# A nanobody against a RelE/ParE family toxin, one replacement at a time

The starting design was a nanobody (VHH) with all three CDR loops set against a RelE/ParE family toxin from a type II toxin-antitoxin system of the Terrabacteria group. Every structure and binding outcome here was predicted by computer, and none was measured.

Target sequence: MSDNLYHWQFDETAEKKFAKLDQFAQRRIVRWLDERIEGSNNPRAWGRALEGKLGTLWRYRIGNYRVIADIQDGKFTVLVVKTSVRGEVYKRQ

Starting nanobody: QLQLVESGGGLVQAGGSMRLSCAASRNITKYRMGWHRQAPGKQRELVAKIIYGVTSYADSVKGRFTISRDNTKNTVYLQMNSLKVEDTAVYYCAAIDAITRNWYWGQGTQVTVSS

Here is the predicted structure of the unmutated complex.
Amino acid sequence: MSDNLYHWQFDETAEKKFAKLDQFAQRRIVRWLDERIEGSNNPRAWGRALEGKLGTLWRYRIGNYRVIADIQDGKFTVLVVKTSVRGEVYKRQ
Amino acid sequence: QLQLVESGGGLVQAGGSMRLSCAASRNITKYRMGWHRQAPGKQRELVAKIIYGVTSYADSVKGRFTISRDNTKNTVYLQMNSLKVEDTAVYYCAAIDAITRNWYWGQGTQVTVSS
């Protein structure tokens, strides 16, 4: 069977910053990604495209947290490039 | 590379308990750790997994098995309670790098549950 199922992962910079979040934030974000993105065939069913310069990136809203991802369709990969609390979403640019 | 070594398997009576350990060769904080099992003649199946304190279990083991990790000891545990004959299998420790998605496997440890 052709496998069109996506997997999520961190880029290295995002993982380092994610590791510094408190445990509640880490659990909330990982659980959401595991439930909605991991193994899904449509990672864009949730969230929205970012605008402007970042318009090739995707944003997921998870409570007070935001996850910015590079959705790489050719690899069936949702690459998390940034995690943040509300109001910090664009610092990576 | 990351090396994983399981221990704690053996023979146990149905209804009994057993704790498996998986020692990792380096820090496991960024890895999704898990236990899989393979019974004779069956495919390997996920039993439990954990990353950043988020756990998940196969339906067949929920309420009986508990996965945990001690990052300071680079060790993952599987506490198995209320064991059934159907739990008889080789149990494998597995790790997935959260950045590369590379998989790493241990050699396995046999768990045999007798009635």

Residues are numbered sequentially along each chain, without an antibody numbering scheme.

CDR2 lay on the toxin's helices, with Y52 among target residues E15, F18, Q26 and V30, and V54 against R27, V30 and R31. CDR3 followed the target strand from H7 to F10, holding it through A98, I99 and R101. From CDR1, K30 rested on target E15 and R32 formed a salt bridge with target D34. Each candidate carried one replacement and was compared with the parent sequence, meaning the best design up to that point.

## CDR2 and the helical face

The first candidate, G53→Q, put a side chain on a CDR2 glycine that only grazed target R27. Predicted binding fell steeply, and the nanobody could no longer be placed on the toxin with confidence. Glycine fits tight spaces and adopts backbone angles that other residues resist, and the loop may have needed either property.

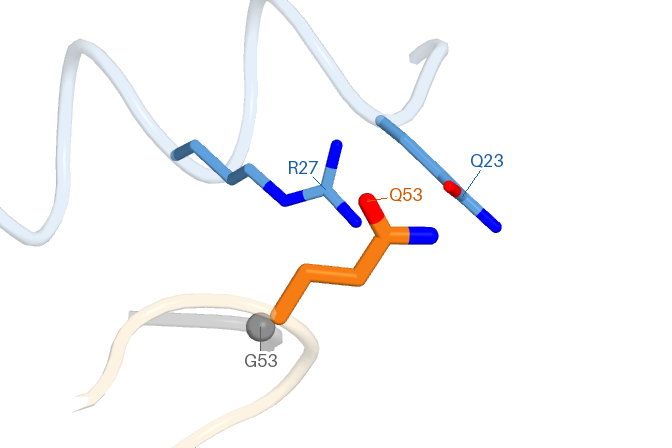
G53→Q laid onto the parent's pose, with the old residue in gray, the new side chain in orange and target Q23 and R27 in blue. The close-ups each come from a single predicted structure, whose polar contacts are dashed; a bond that most other predictions lack is treated as absent in the text.

Next door, Y52→F removed the hydroxyl from the tyrosine that hydrogen-bonded to target E15 and lay against F18, Q26 and V30. With phenylalanine in place, computed binding was much weaker than for the parent sequence. No reliable pose emerged. Since the ring was retained, the likeliest reading is that the hydroxyl's bond to E15 helped anchor the loop.

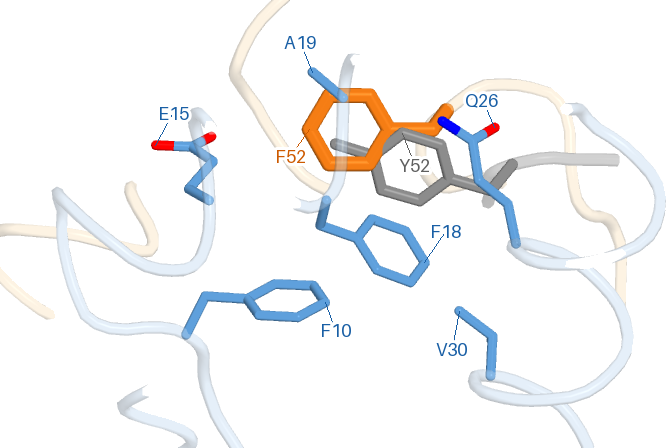
Y52→F among target F10, E15, F18, A19, Q26 and V30.

## Around the target's acidic residues

In CDR3, I99→P replaced an isoleucine that leaned on target E12 and E15 and made a backbone hydrogen bond to Q9. According to the structural model, binding was about unchanged, and the parent sequence was kept. The pose shifted, however. Proline rested on Q9 without the hydrogen bond, and the nanobody's Y52 lost its bond to E15 and its contact with Q26 and V30. Meanwhile its R32 settled against target W8, hydrogen-bonded to that backbone and gained a salt bridge to E38. The gains presumably offset the losses.

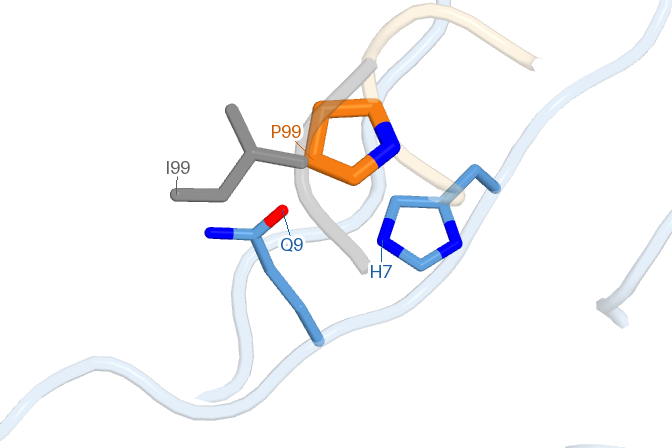
I99→P near target H7 and Q9, with the old binder laid onto the new pose.

R32→W exchanged the CDR1 arginine that paired with target D34 for a large, neutral ring. The predicted effect on binding was downward, and the complex had no well-defined arrangement. Tryptophan cannot form a salt bridge, which probably mattered, though its bulk may also have contributed.

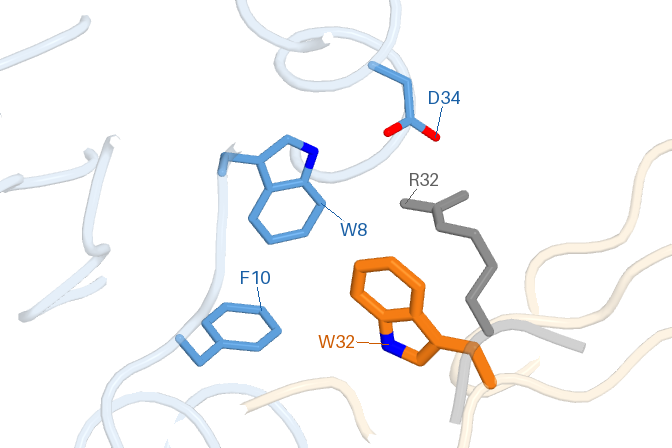
R32→W beside target W8, F10 and D34.

Y52→R put a positive charge where the tyrosine had bonded to target E15 and covered the neighbouring helical surface. With arginine there, modelled binding was far weaker than for the parent sequence, and the pose was uncertain. Arginine can pair with glutamate, but its flexible chain was probably a poor substitute for a ring against target F18 and V30.

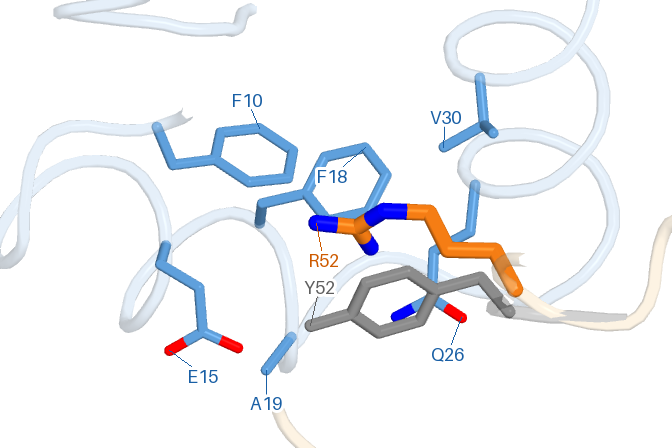
Y52→R laid onto the parent's pose, with target E15, F18, Q26 and V30 among the surrounding residues.

Y52→H offered the same site, between target E15, F18, Q26 and V30, a smaller and more polar ring. The model predicted a large loss of binding and gave no dependable placement. Histidine can donate a hydrogen bond, but it may have been too short to reach E15 as tyrosine did.

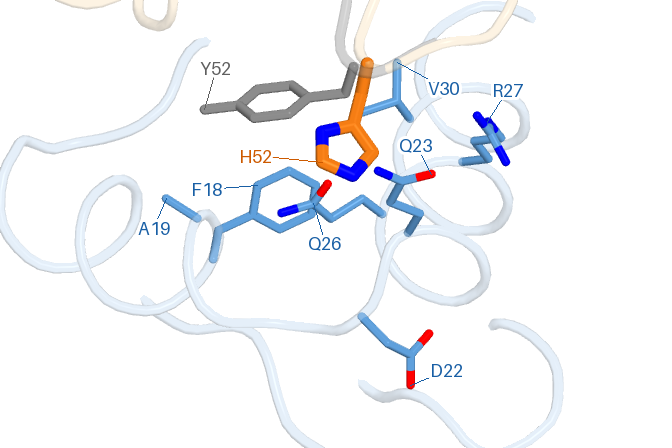
Y52→H laid onto the parent's pose, near target F18, A19, D22, Q23, Q26, R27 and V30.

## CDR3 and the target strand

D97→S changed a CDR3 aspartate that had no consistent contact with the toxin. Predicted binding went up, and this candidate became the parent sequence. Serine made no lasting contact either, so the contacts do not explain the gain. Possibly it helped to remove a negative charge from a loop that approached target E12 and E15.

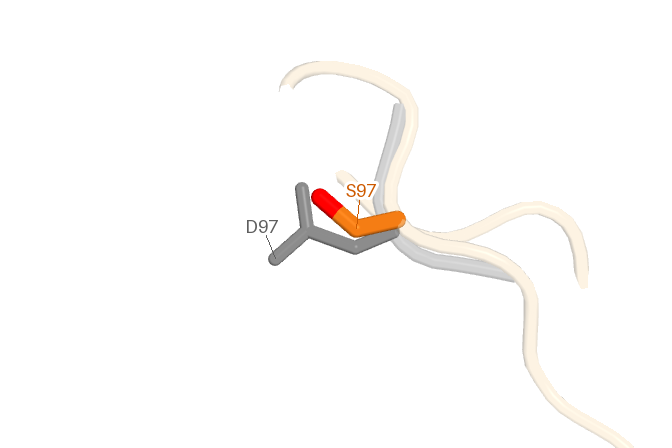
D97→S in the nanobody, with no target residue close enough to be drawn.

On that background, R101→F replaced an arginine that lay along target H7 and Q9, hydrogen-bonded to H7 and the W8 backbone, and formed a salt bridge with E38. With phenylalanine in place, expected binding was much weaker than for the parent sequence. The model settled on no convincing pose. A phenyl ring has neither charge nor hydrogen-bond donors, so the lost polar interactions were a plausible cause.

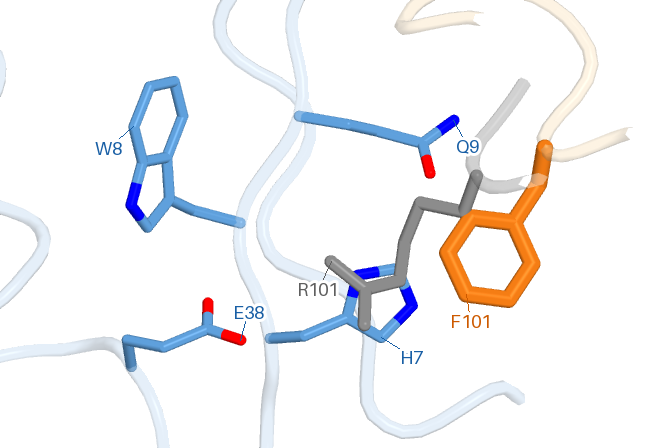
R101→F beside target H7, W8, Q9 and E38.

T100→R put a long, charged side chain in place of a threonine that just brushed target Q9. According to the model, this decreased binding sharply. The new arginine found no stable partner on the toxin, and its neighbour R101 lost the hydrogen bond to the target's W8 backbone. The threonine may have been shaping the loop, or adjacent arginines may have repelled each other.

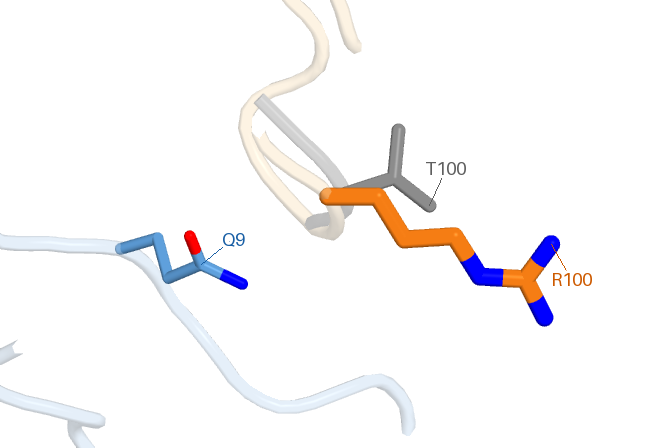
T100→R with target Q9.

A98→Y enlarged the alanine whose main chain hydrogen-bonded to that of target F10. The computed direction for binding was downward. Tyrosine kept that bond, added a backbone hydrogen bond to Q9 and lay against W8 and Q9, but the nanobody's R32 lost its salt bridge to target D34. The added local contact apparently did not pay for the disturbance to CDR1.

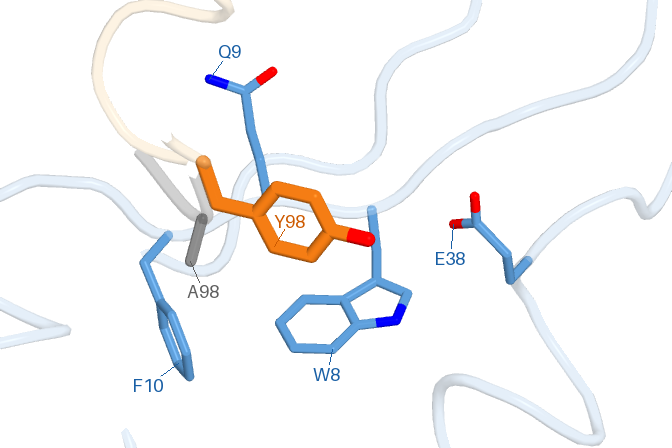
A98→Y near target W8, Q9, F10 and E38.

I99→N swapped the isoleucine on target E12 and E15, with its backbone bond to Q9, for a polar residue of similar size. With asparagine there, predicted binding was weaker than for the parent sequence. It only skimmed Q9 and E12, while the nanobody's R101 let go of target H7 and E38. The isoleucine probably steadied the loop by resting on the aliphatic stems of the glutamates.

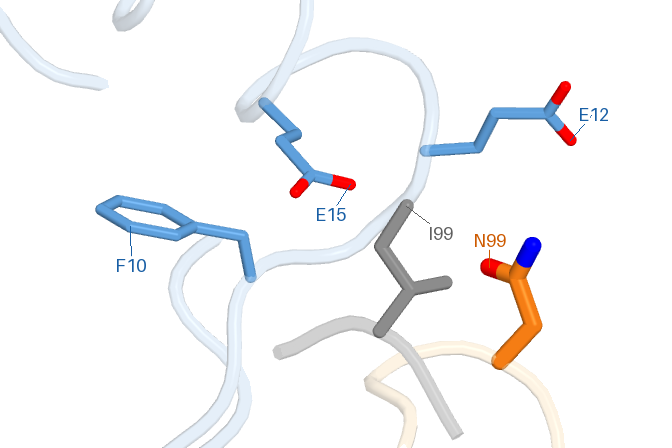
I99→N beside target F10, E12 and E15.

## CDR1 and CDR2 along the helices

K30→S shortened the CDR1 lysine that rested on target E15. The structural model predicted a large increase in binding, and S30 joined S97 in the parent sequence. Serine still touched E15, so the contacts offer no clear explanation. Despite its charge, the lysine had shown no salt bridge, and its long chain may simply have crowded a glutamate also used by the nanobody's Y52 and I99.

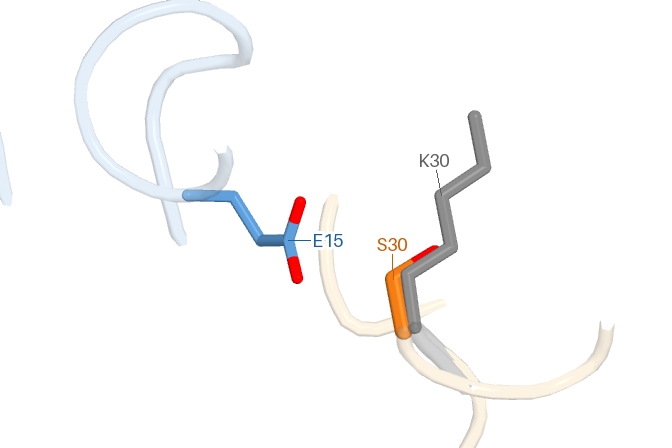
K30→S with target E15.

G53→E placed an acid at the CDR2 glycine that lightly touched target R27. Modelled binding dropped a long way, and no trustworthy pose was found. The nearby positive charge evidently offered no rescue. Glutamine had fared similarly, which suggests a problem of space or backbone geometry more than of charge.

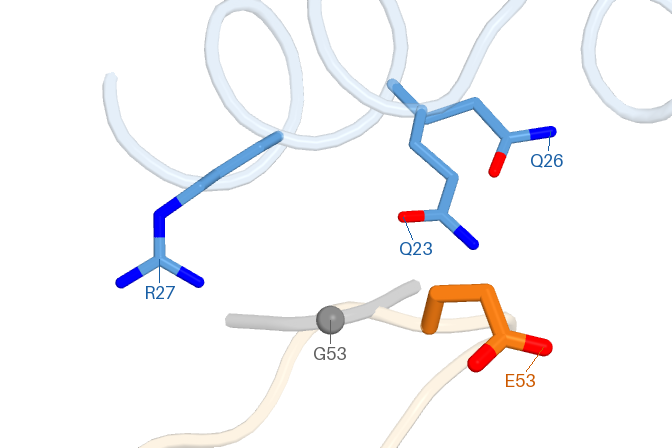
G53→E near target Q23, Q26 and R27.

I51→L moved the branch point of a CDR2 side chain that had only marginal contact with target V30. With leucine in place, predicted binding was stronger than for the parent sequence, and the replacement was carried forward with S30 and S97. Leucine nestled against both W8 and V30 of the target. In addition, the nanobody's Y52 now reached target A19, and A98 pressed against target F10. The new shape seems to have fitted better between strand and helix, letting both loops sit closer.

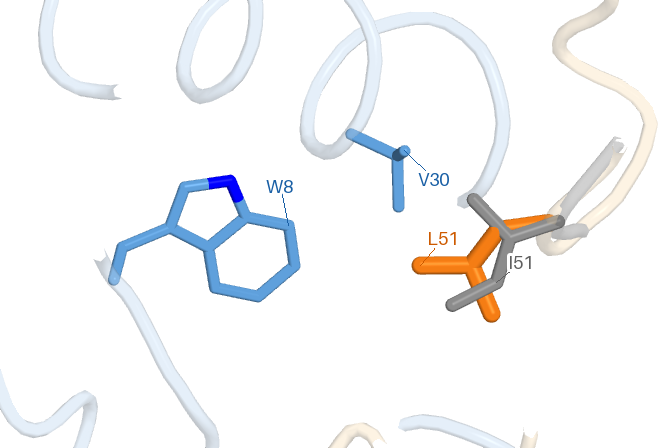
I51→L beside target W8 and V30.

## The residues surrounding target E15

S30→G removed the small CDR1 side chain that sat against target E15. According to the model, binding stayed about the same, so serine was retained. Glycine made only glancing contact with E15. This suggests that the earlier gain owed more to removing lysine than to anything serine supplied.

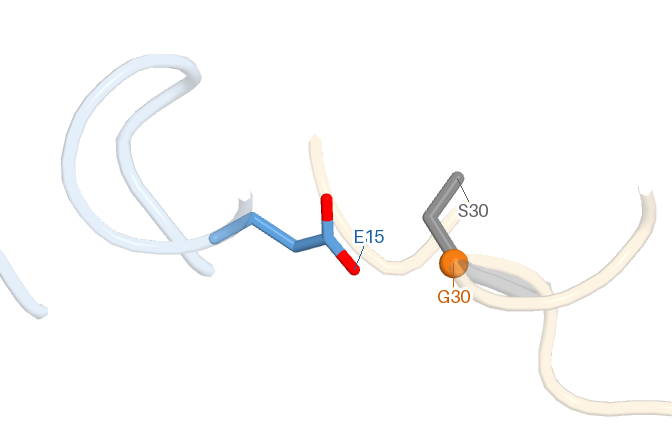
S30→G with target E15.

Y52→R was then tried in the updated parent sequence, where the tyrosine bonded to target E15 and touched F18, A19, Q26 and V30. Computed binding fell heavily, again without a credible pose. The replacements made elsewhere had apparently not relieved the need for tyrosine's shape at this site.

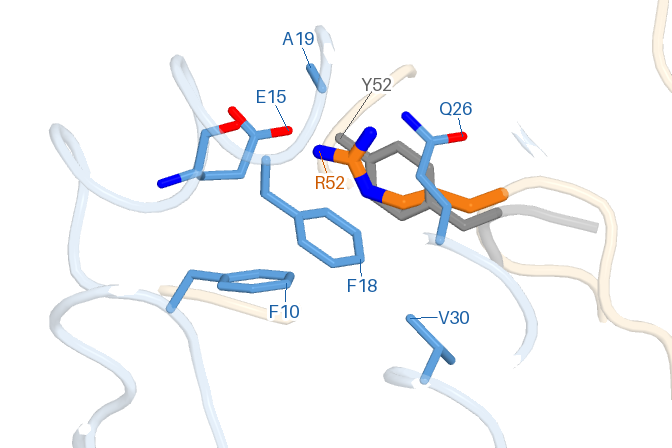
Y52→R laid onto the updated parent's pose, among target F10, E15, F18, A19, Q26 and V30.

Y52→H was also revisited, replacing a tyrosine with those same contacts. With histidine there, predicted binding was far weaker than for the parent sequence. This time the ring could be placed, and it stayed on target F18, Q26 and V30 while missing A19 and the hydrogen bond to E15. Together with the phenylalanine result, this argues that ring packing alone was insufficient.

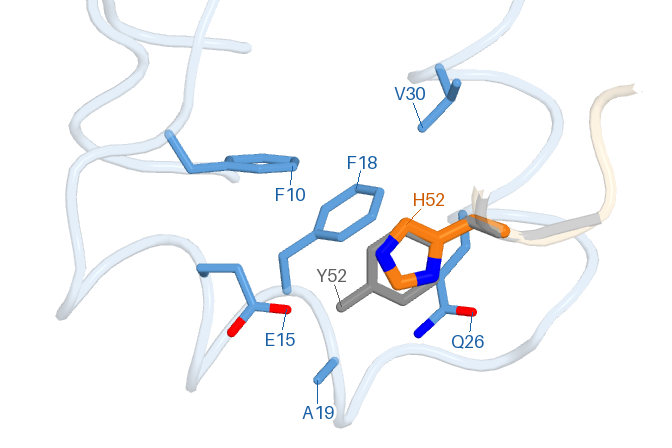
Y52→H among target F10, E15, F18, A19, Q26 and V30.

I99→V trimmed one carbon from the CDR3 isoleucine that lay on target E12 and E15 and made a backbone hydrogen bond to Q9. In the structural model, binding was essentially unaffected, and isoleucine stayed. Valine preserved all of those interactions, probably because it has the same branched, nonpolar base.

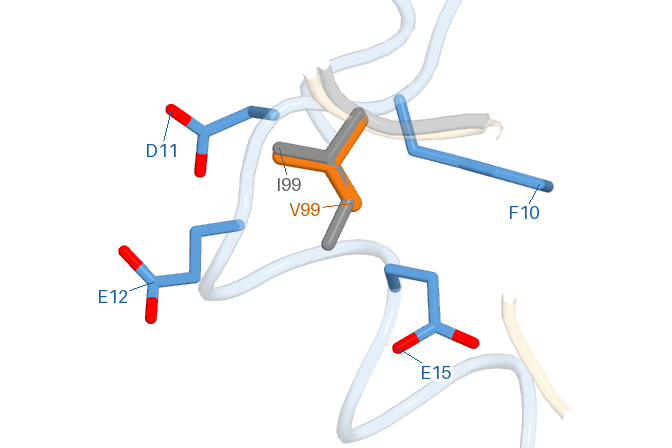
I99→V near target F10, D11, E12 and E15.

## The whole interface

The best design combined K30→S/I51→L/D97→S. Its predicted binding was much stronger than that of the starting nanobody, and its interface was modelled with confidence.

Final nanobody: QLQLVESGGGLVQAGGSMRLSCAASRNITSYRMGWHRQAPGKQRELVAKILYGVTSYADSVKGRFTISRDNTKNTVYLQMNSLKVEDTAVYYCAAISAITRNWYWGQGTQVTVSS

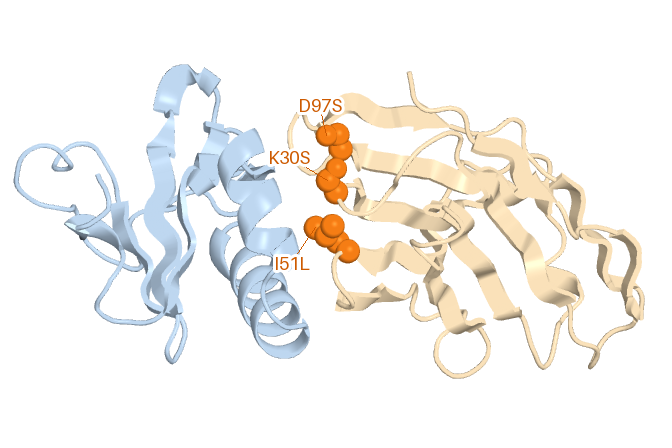
The final complex, with the target in pale blue, the nanobody in pale orange and the side chains of K30→S/I51→L/D97→S as orange spheres.

On the toxin's helical face, the predictions favored a tyrosine at binder position 52, with its ring on target F18, A19, Q26 and V30 and its hydroxyl bonded to E15. Phenylalanine, histidine and arginine all fell far short. Flanking it, they favored leucine at 51, against target W8 and V30, and glycine over glutamine or glutamate at 53. V54 also covered this face, but was never varied.

Along the target strand, they favored backbone hydrogen bonds supported by modest side chains: alanine over tyrosine at binder position 98, and isoleucine or valine over asparagine at 99. Proline at 99 broke even, but with a shifted pose. Threonine was preferred to arginine at 100, and arginine to phenylalanine at 101, although in the final model R101 lay on target H7 and Q9 without its earlier polar bonds.

Elsewhere in the binder, the predictions favored arginine at 32 to pair with target D34, a small residue at 30, and serine over aspartate at 97. They argued against adding bulk at the expense of an existing salt bridge, and against choosing a charged residue merely because the target has an opposite charge nearby.